The target is a Thoeris anti-defense 2-like domain-containing protein from the phage family Schitoviridae.

Target sequence: MNVEMAAEGQFEYALIKLKANLAMSRRGWNGENQFVYYVPANEYPAQTGIAQLAFPSNAVPYEGYFALKNAQGKVSVWVPSTGDLLADDWYEFDMAAYFQEQTALPSP

Its site is largely acidic and spans loops (A7 to G9, R27, G28, D88, D89, F93, D94), a strand (W90 to E92) and helical residues (A96, A97, Q100, E101). The binder is an antibody Fv, with its heavy chain (HC) and light chain (LC) each numbered sequentially.

Starting design: VH: QVQLVQSGAEVKKPGASVKVSCKAFLYSILSRLIHWVRQAPGQGLEWVGWIDPYNGNTNYAQKFQGRVTMTRDTSISTAYMELSRLRSDDTAVYYCARAHVNTRAYDIWGQGTMVTVSS VL: DIQMTQSPSSVSASVGDRVTIACRASESVGRRLNWYQQRPGKAPQLLIRAASFLGSGVPSRFSGSGSGTDFTLTINSLQPEDFATYYCQQSSKSTATFGGGTKLEIK

The two are predicted to dock like this:
């Protein structure tokens, strides 16, 4: 029996899209407008006391990570659950359409 | 490459039922709602309803409430629309379409299934 | 339900012309207004999502604008393959409604 499993919907598809700087989400997540995105490796100024002591140059080299923007508009580090890795309800979040809705109707 | 493939044309008598299938290829059917839209000969597009293949929830246009049933079988990546107590004005091409989650635009359409209801 | 009114219902135009099609919603749909092209004998295809974003592979001669209740599809420099029927569709609610369609015919 041929069971057709499309690459779209699976986490490996989502991971490819994330690394291409596209936002991804799951149908099974509660809350509107939740999505994850890839934050590439970069350097940032030290903003905490421990970081300022650990990095006297004030340049903190961060490795890349995934961020989650939740339904309340806050961002945290996303650590995928086993359920996220095994899910097949992944879809690409339309950032362009979302941005337009957030800025309301055209502003001059 | 990503596509929805529907079952073949059907000819039915008034009072019968028809069940149209819509099989998804190269994407997980769980990732998107499937909408059904019909088009009578020479007429415009009319929304019938949607099914969420993830949980089986449905929403039907009021006109079809009580006559339409939408189901899915996720093991074979297939959604179904069954329309009962057919009448001649149900003669139409029935399309399934995949909706994007946050814009709800229909980015992939099936090829359509002609259902002809005649005495 | 949100009623969608499309105008005109048909238009005759020549290759190279500019055509504008209007779509009006009975209540605000924000930017959740999509356009589809349907060539004779074929399924509809997504042309524009969310009022103004072109669908995959859609030529730049197509553009969409509007928000709230009033929307416009514009086709610049018509090509032979553009002679088709065009539908707007609101996606603001979990239900969907389509405009009545605009048939674009060669003059």
């Amino acid at each position: 029996m041929n069971v057709e499993m499309a690459a779209e919907g699976q986490f490996e598809y989502a991971l490819i899209k994330l690394k291409a700087n596209l936002a991804m989400s799951r149908r099974g997540w509660n809350g509107e407008n939740q999505f994850v995105y890839y934050v590439p490796a970069n350097e940032y100024p030290a903003q905490t006391g421990i970081a300022q002591l650990a990095f006297p140059s004030n340049a903190v080299p961060y490795e890349g990570y995934f961020a989650l923007k939740n339904a309340q508009g806050k961002v945290s580090v996303w650590v995928p659950s086993t359920g996220d890795l095994l899910a097949d309800d992944w879809y690409e979040f339309d950032m362009a359409a979302y941005f337009q809705e957030q800025t309301a109707l055209p502003s001059p | 490459q990503v596509q929805l493939v529907q079952s073949g044309a059907e000819v039915k008598k008034p009072g019968a039922s028809v069940k149209v299938s819509c099989k998804a290829f190269l994407y997980s059917i769980l990732s998107r709602l499937i909408h059904w839209v019909r088009q009578a000969p020479g007429q415009g597009l009319e929304w019938v309803g949607w099914i969420d293949p993830y949980n089986g929830n449905t929403n039907y246009a009021q006109k079809f409430q009580g006559r339409v049933t939408m189901t899915r079988d996720t093991s074979i990546s297939t959604a179904y629309m069954e329309l009962s107590r057919l009448r001649s004005d149900d003669t139409a091409v029935y399309y399934c379409a995949r909706a994007h989650v946050n814009t709800r635009a229909y980015d992939i359409w099936g090829q359509g299934t002609m259902v002809t209801v005649s005495s | 339900d949100i009623q969608m009114t499309q105008s005109p219902s048909s238009v005759s135009a020549s290759v190279g012309d500019r055509v504008t099609i209007a779509c009006r919603a009975s209540e605000s749909v924000g930017r959740r207004l999509n356009w589809y092209q349907q060539r004779p004998g074929k399924a509809p295809q997504l042309l524009i999502r969310a009022a103004s974003f072109l669908g995959s592979g859609v030529p730049s001669r197509f553009s969409g604008s509007g928000s709230g209740t009033d929307f416009t599809l514009t086709i610049n420099s018509l090509q032979p393959e553009d002679f088709a029927t065009y539908y707007c569709q609101q996606s603001s609610k979990s239900t969907a409604t389509f405009g009545g369609g605009t048939k674009l015919e060669i003059k």

Every structure and binding outcome here comes from computation, not from experiment. Each round alters the template, meaning the best design so far.

## Round 1: HC S28N

What happens when HC S28, in CDR-H1, becomes asparagine?

Prediction: HC S28N is a poorer predicted binder. In the template, this serine hydrogen-bonds with the backbones of target E8 and D88 and rests against G9 and D88. The variant cannot be placed reliably on the target, so its contacts are unknown.

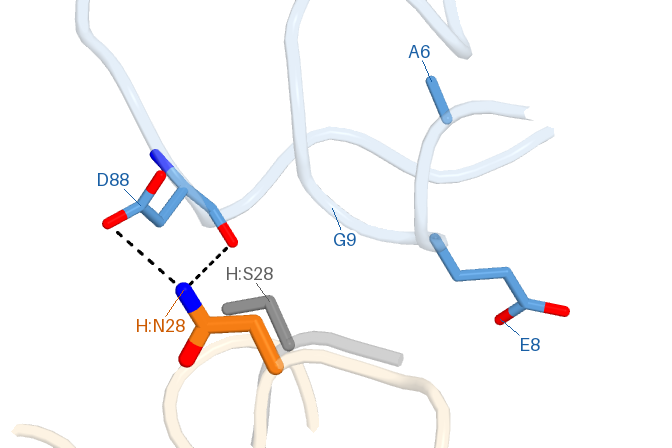
HC S28N near target E8, G9 and D88, with the old side chain gray, the new one orange and target residues blue. These views use one predicted model apiece and draw its polar contacts as dashes; a bond that most other predictions lack is treated as absent in the text.

## Round 2: HC S31G/N102R

How does glycine in CDR-H1 fare alongside arginine in CDR-H3?

Prediction: HC S31G/N102R makes a poorer predicted binder. HC S31 originally touches target D89, while HC N102 lies against target F93 and D94 and hydrogen-bonds to the D94 backbone. The variant yields no trustworthy complex, and neither substitution can be blamed alone.

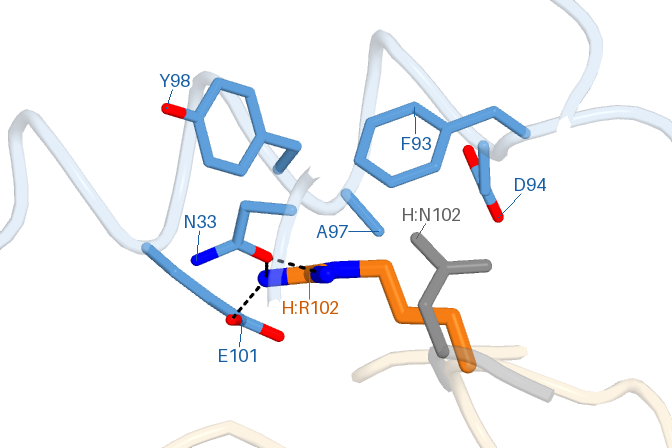
HC N102R near target F93, D94, A97 and E101.

## Round 3: HC R32A

What follows from trimming HC R32, in CDR-H1, to alanine?

Prediction: HC R32A is a better predicted binder and becomes the template. Arginine only grazes target E8, R27 and Y91, and alanine just R27. HC Y54 gains contact with target R27, and LC A50 with target A97, while HC S28 eases off target G9 and HC L33 off target R27. Removing a bulky positive group near the target's arginine may help neighboring residues settle.

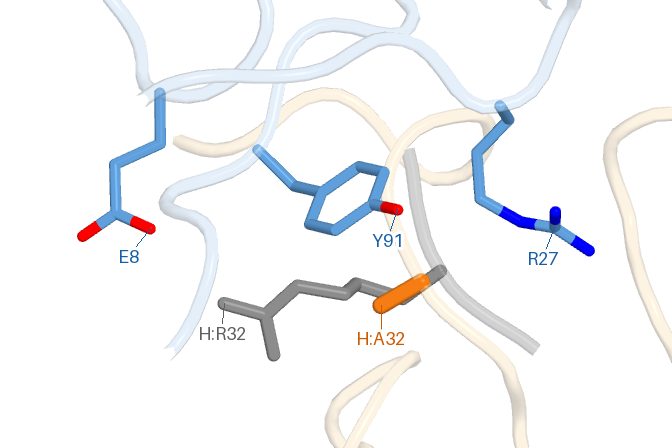
HC R32A beside target E8, R27 and Y91.

## Round 4: HC L30I/LC F53L

What comes of exchanging hydrophobic residues in CDR-H1 and CDR-L2?

Prediction: HC L30I/LC F53L gives a better predicted binder, and both substitutions carry forward. HC I30 keeps leucine's contacts with target D88 and D89. LC L53 keeps target A96 and Q100 and takes over A97 from LC A50, while LC S52 gains a hydrogen bond to target Q100. Leucine may fit the helix more closely than a flat ring, but either substitution could be responsible.

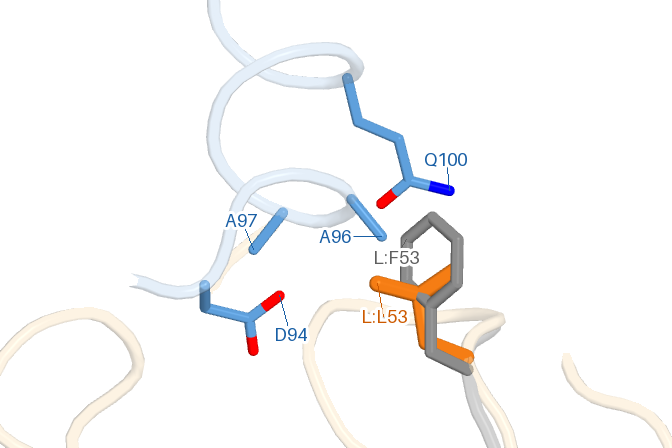
LC F53L beside target A96, A97 and Q100.

## Round 5: HC S28N

How does asparagine at HC position 28 fare in the current template?

Prediction: HC S28N is again a poorer predicted binder. The backbone hydrogen bond with target E8 and the packing against D88 survive, but the hydrogen bond to the D88 backbone disappears. Serine's short reach probably places its hydroxyl where the longer amide cannot substitute.

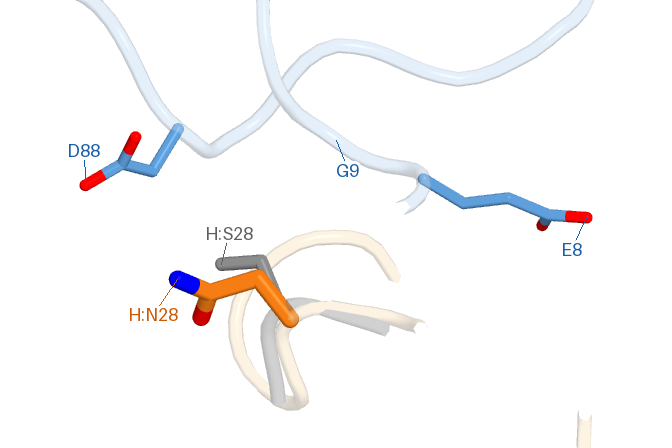
HC S28N with target E8, G9 and D88.

## Round 6: HC L33Y

What does tyrosine do in place of HC L33, in CDR-H1?

Prediction: HC L33Y yields a better predicted binder and joins the template. Both side chains merely brush target R27, but HC I30 gains a backbone hydrogen bond to that arginine. The benefit may therefore be indirect, arising from how the loop sits.

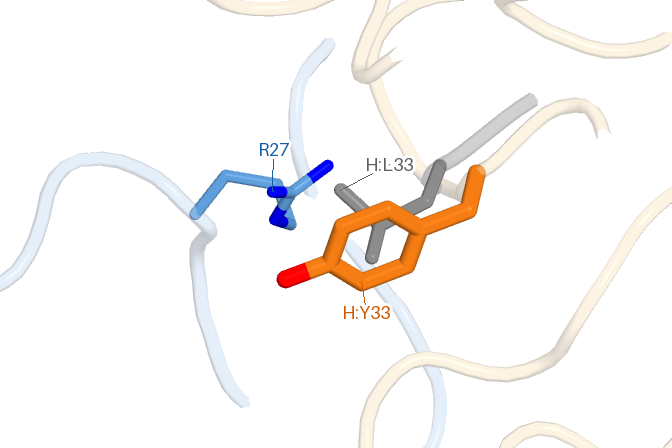
HC L33Y next to target R27.

## Round 7: HC D52Y

What if HC D52, in CDR-H2, becomes tyrosine?

Prediction: HC D52Y is a far poorer predicted binder. A salt bridge with target R27 gives way to a hydrogen bond and packing. HC I30 also loses its hydrogen bond to that arginine, and HC Y54 its packing there. A large neutral ring seems unable to replace the compact negative charge.

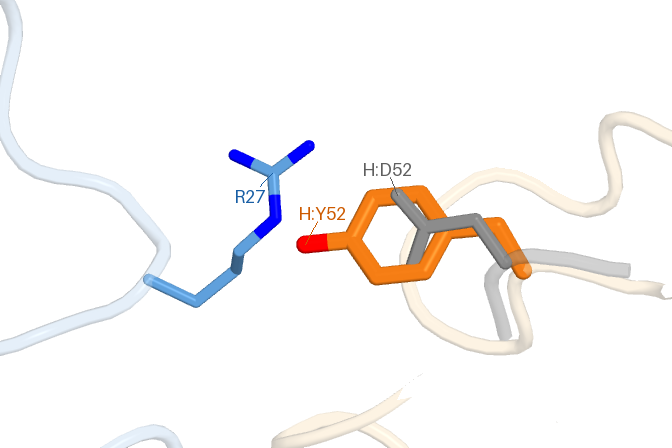
HC D52Y next to target R27.

## Round 8: HC L26Y

How does tyrosine compare with leucine at HC position 26, in CDR-H1?

Prediction: HC L26Y is a comparable predicted binder, so the template stays. Leucine skims target A7 and E8, whereas tyrosine forms a backbone-to-backbone hydrogen bond with E8. That bond does not use the ring and brings no evident advantage.

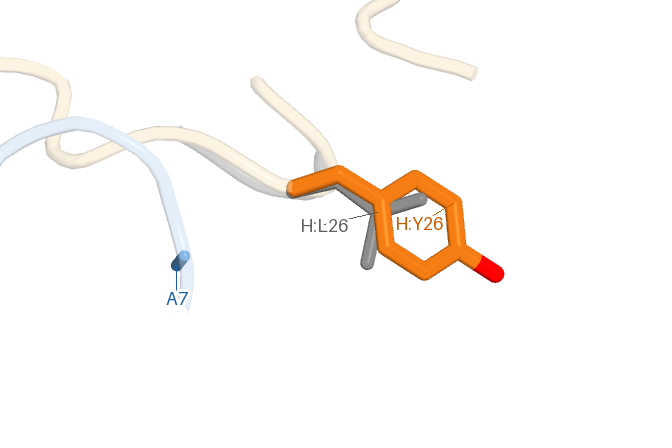
HC L26Y near target A7.

## Round 9: HC S31F

What happens with phenylalanine at HC position 31, in CDR-H1?

Prediction: HC S31F produces a much poorer predicted binder. Serine rests on target D89, while phenylalanine also reaches E8, G9, W90 and Y91. LC R31 picks up target A104 as well. Despite the broader contact, the ring may crowd the site or shield acidic groups from water.

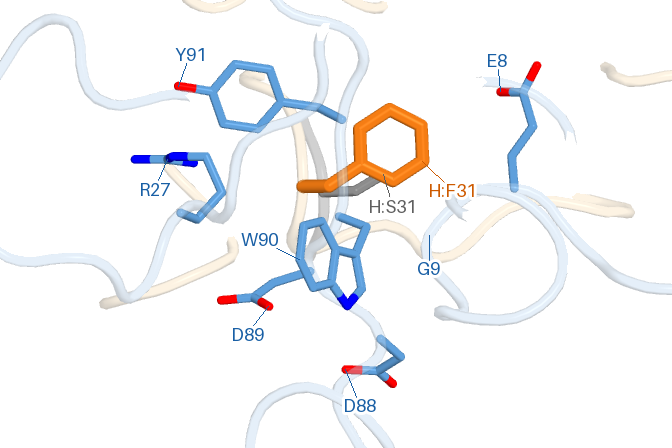
HC S31F among target E8, G9, D89, W90 and Y91.

## Round 10: HC T103N

What does asparagine change at HC position 103, in CDR-H3?

Prediction: With HC T103N, predicted binding is about the same, and threonine stays. Both residues lie against target D94. Asparagine adds a hydrogen bond to it, and HC H100 gains contact there too. The new bond may simply replace one with water.

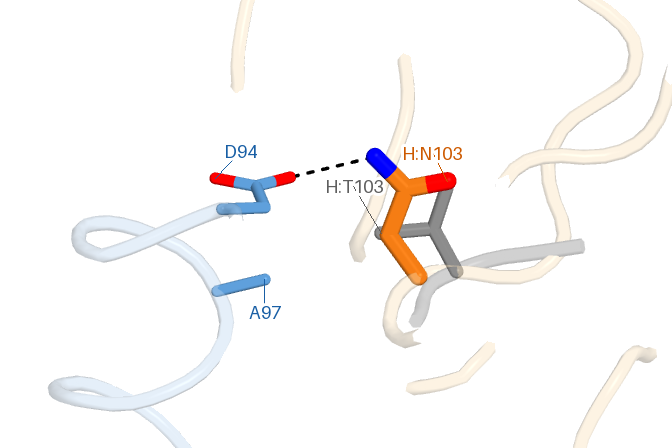
HC T103N near target D94 and A97.

## Round 11: HC R98D

What follows from reversing the charge of HC R98, in CDR-H3?

Prediction: HC R98D is a far poorer predicted binder. Arginine forms a salt bridge with target E8, whereas aspartate makes no lasting target contact. New packing of LC R31 on target A104 and LC R49 on target D94 apparently cannot offset the lost charge pair.

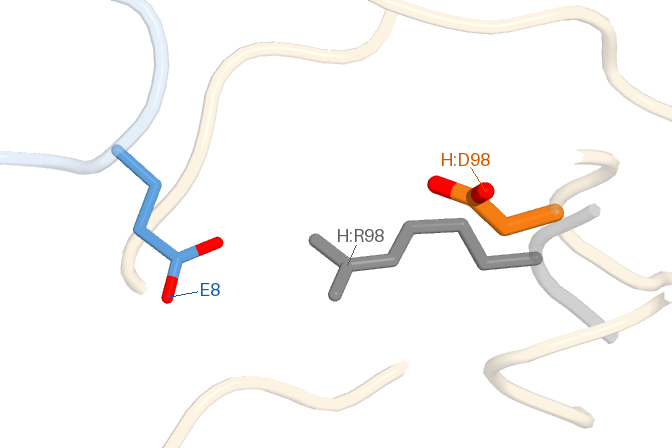
HC R98D with target E8.

## Round 12: HC N57D

What if HC N57, in CDR-H2, becomes aspartate?

Prediction: HC N57D is a similar predicted binder and is not kept. Neither residue consistently touches the target, which probably explains why the added charge matters little.

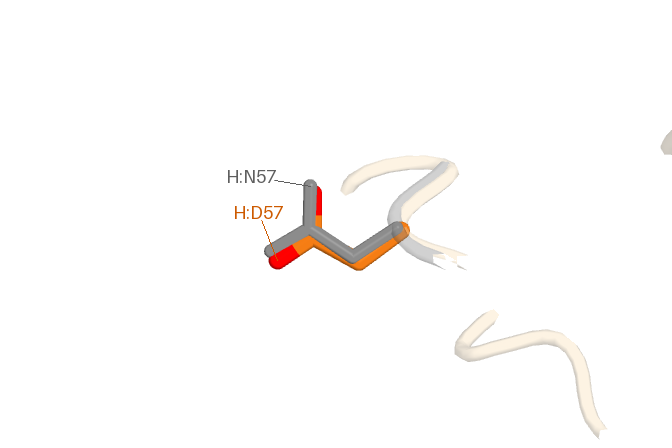
HC N57D, with no target residue close enough to draw.

## Round 13: HC D52T/LC L53F

How does threonine in CDR-H2 combine with a return to phenylalanine in CDR-L2?

Prediction: HC D52T/LC L53F makes a much poorer predicted binder. The salt bridge to target R27 becomes a hydrogen bond, and HC I30 loses its bond to that residue. LC F53 cedes target A97 to LC A50, and LC S52 releases target Q100, although HC H100 and LC R49 gain some packing. Losing the charge plausibly matters, as in round 7, but the two effects are not separated.

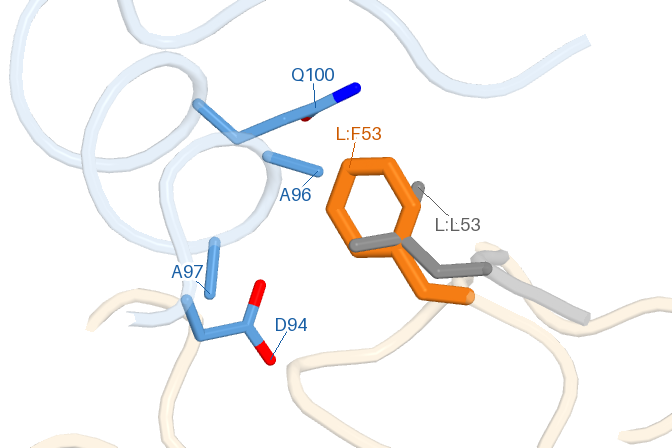
LC L53F beside target A96, A97 and Q100.

## Round 14: HC S31G/LC R49Y

What comes of pairing glycine in CDR-H1 with tyrosine in the LC framework?

Prediction: HC S31G/LC R49Y is a far poorer predicted binder. Glycine gives up serine's contact with target D89 and only grazes R27 and Y91. Tyrosine trades arginine's salt bridge with target D94 for a hydrogen bond and packing. Either loss, or both, could explain the decline.

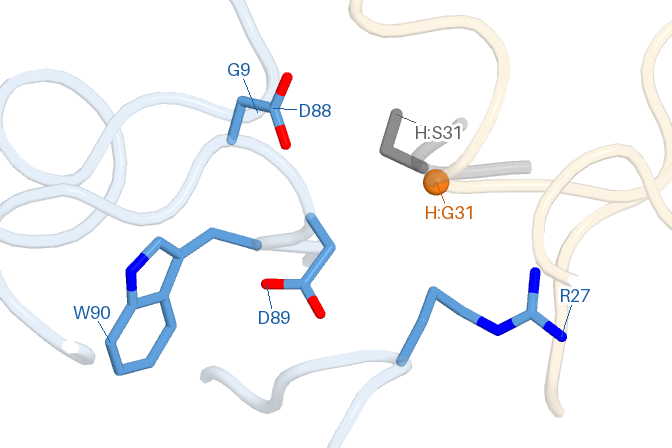
HC S31G near target R27, D88, D89 and W90.

## Round 15: HC L26Y/S31E

How do tyrosine and glutamate fare together in CDR-H1?

Prediction: HC L26Y/S31E gives a much poorer predicted binder. HC Y26, like leucine, hardly meets the target. HC E31 leaves target D89 and hydrogen-bonds to the G9 backbone, but its charge sits close to target E8. Since HC L26Y alone changes little, glutamate is the likelier cause, perhaps through repulsion and added bulk.

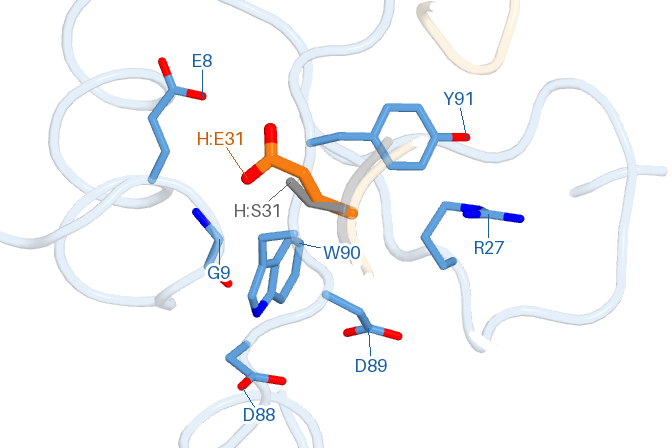
HC S31E among target E8, G9 and D89.

## Round 16: HC R98N

What does a neutral amide do at HC position 98, in CDR-H3?

Prediction: HC R98N is a far poorer predicted binder. The salt bridge with target E8 vanishes, and asparagine finds no stable target partner. HC S31 gains hydrogen bonds to the target D88 and W90 backbones, while HC S28 loses packing on target D88 and HC I30 its bond to target R27. Together with round 11, this suggests that losing arginine is costly even without reversing the charge.

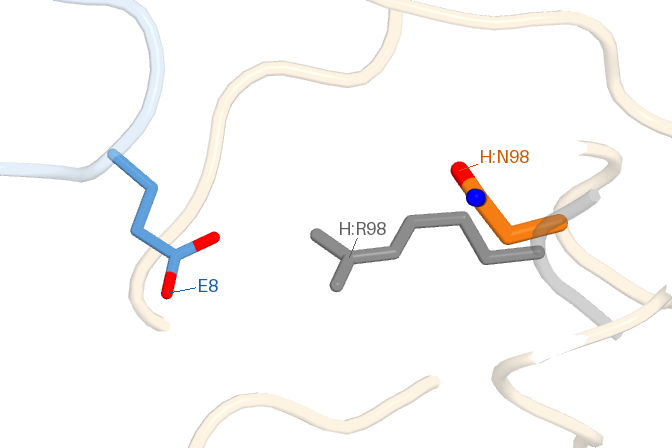
HC R98N with target E8.

## The resulting design

The best design is the round 6 template, carrying HC L30I/R32A/L33Y and LC F53L. It is a far better predicted binder than the start, and its interface is modelled with moderate confidence.

Final design: VH: QVQLVQSGAEVKKPGASVKVSCKAFLYSIISAYIHWVRQAPGQGLEWVGWIDPYNGNTNYAQKFQGRVTMTRDTSISTAYMELSRLRSDDTAVYYCARAHVNTRAYDIWGQGTMVTVSS VL: DIQMTQSPSSVSASVGDRVTIACRASESVGRRLNWYQQRPGKAPQLLIRAASLLGSGVPSRFSGSGSGTDFTLTINSLQPEDFATYYCQQSSKSTATFGGGTKLEIK

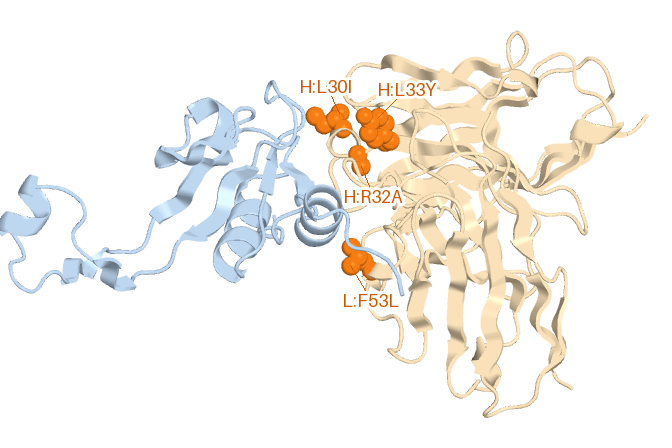
The whole final complex, with the target pale blue, the binder pale orange and side chains that differ from the start as orange spheres.

## What this target wants

The predictions favor matched charges: arginine at HC 98 for target E8, aspartate at HC 52 for target R27, and probably arginine at LC 49 for target D94, although that position changes only as part of a pair.

In CDR-H1 they favor small, polar serines at HC 28 and 31, beside target D88 and D89, with alanine at HC 32 and tyrosine at HC 33. The aliphatic HC I30 and LC L53 are favored together, the latter against the target helix. HC Y54, V101 and N102 supply further modelled contacts, but none is varied alone.

The predictions argue against trading salt bridges for neutral hydrogen bonds, lengthening HC S28 to asparagine, or placing bulk or negative charge at HC 31. An extra contact does not by itself make a better predicted binder.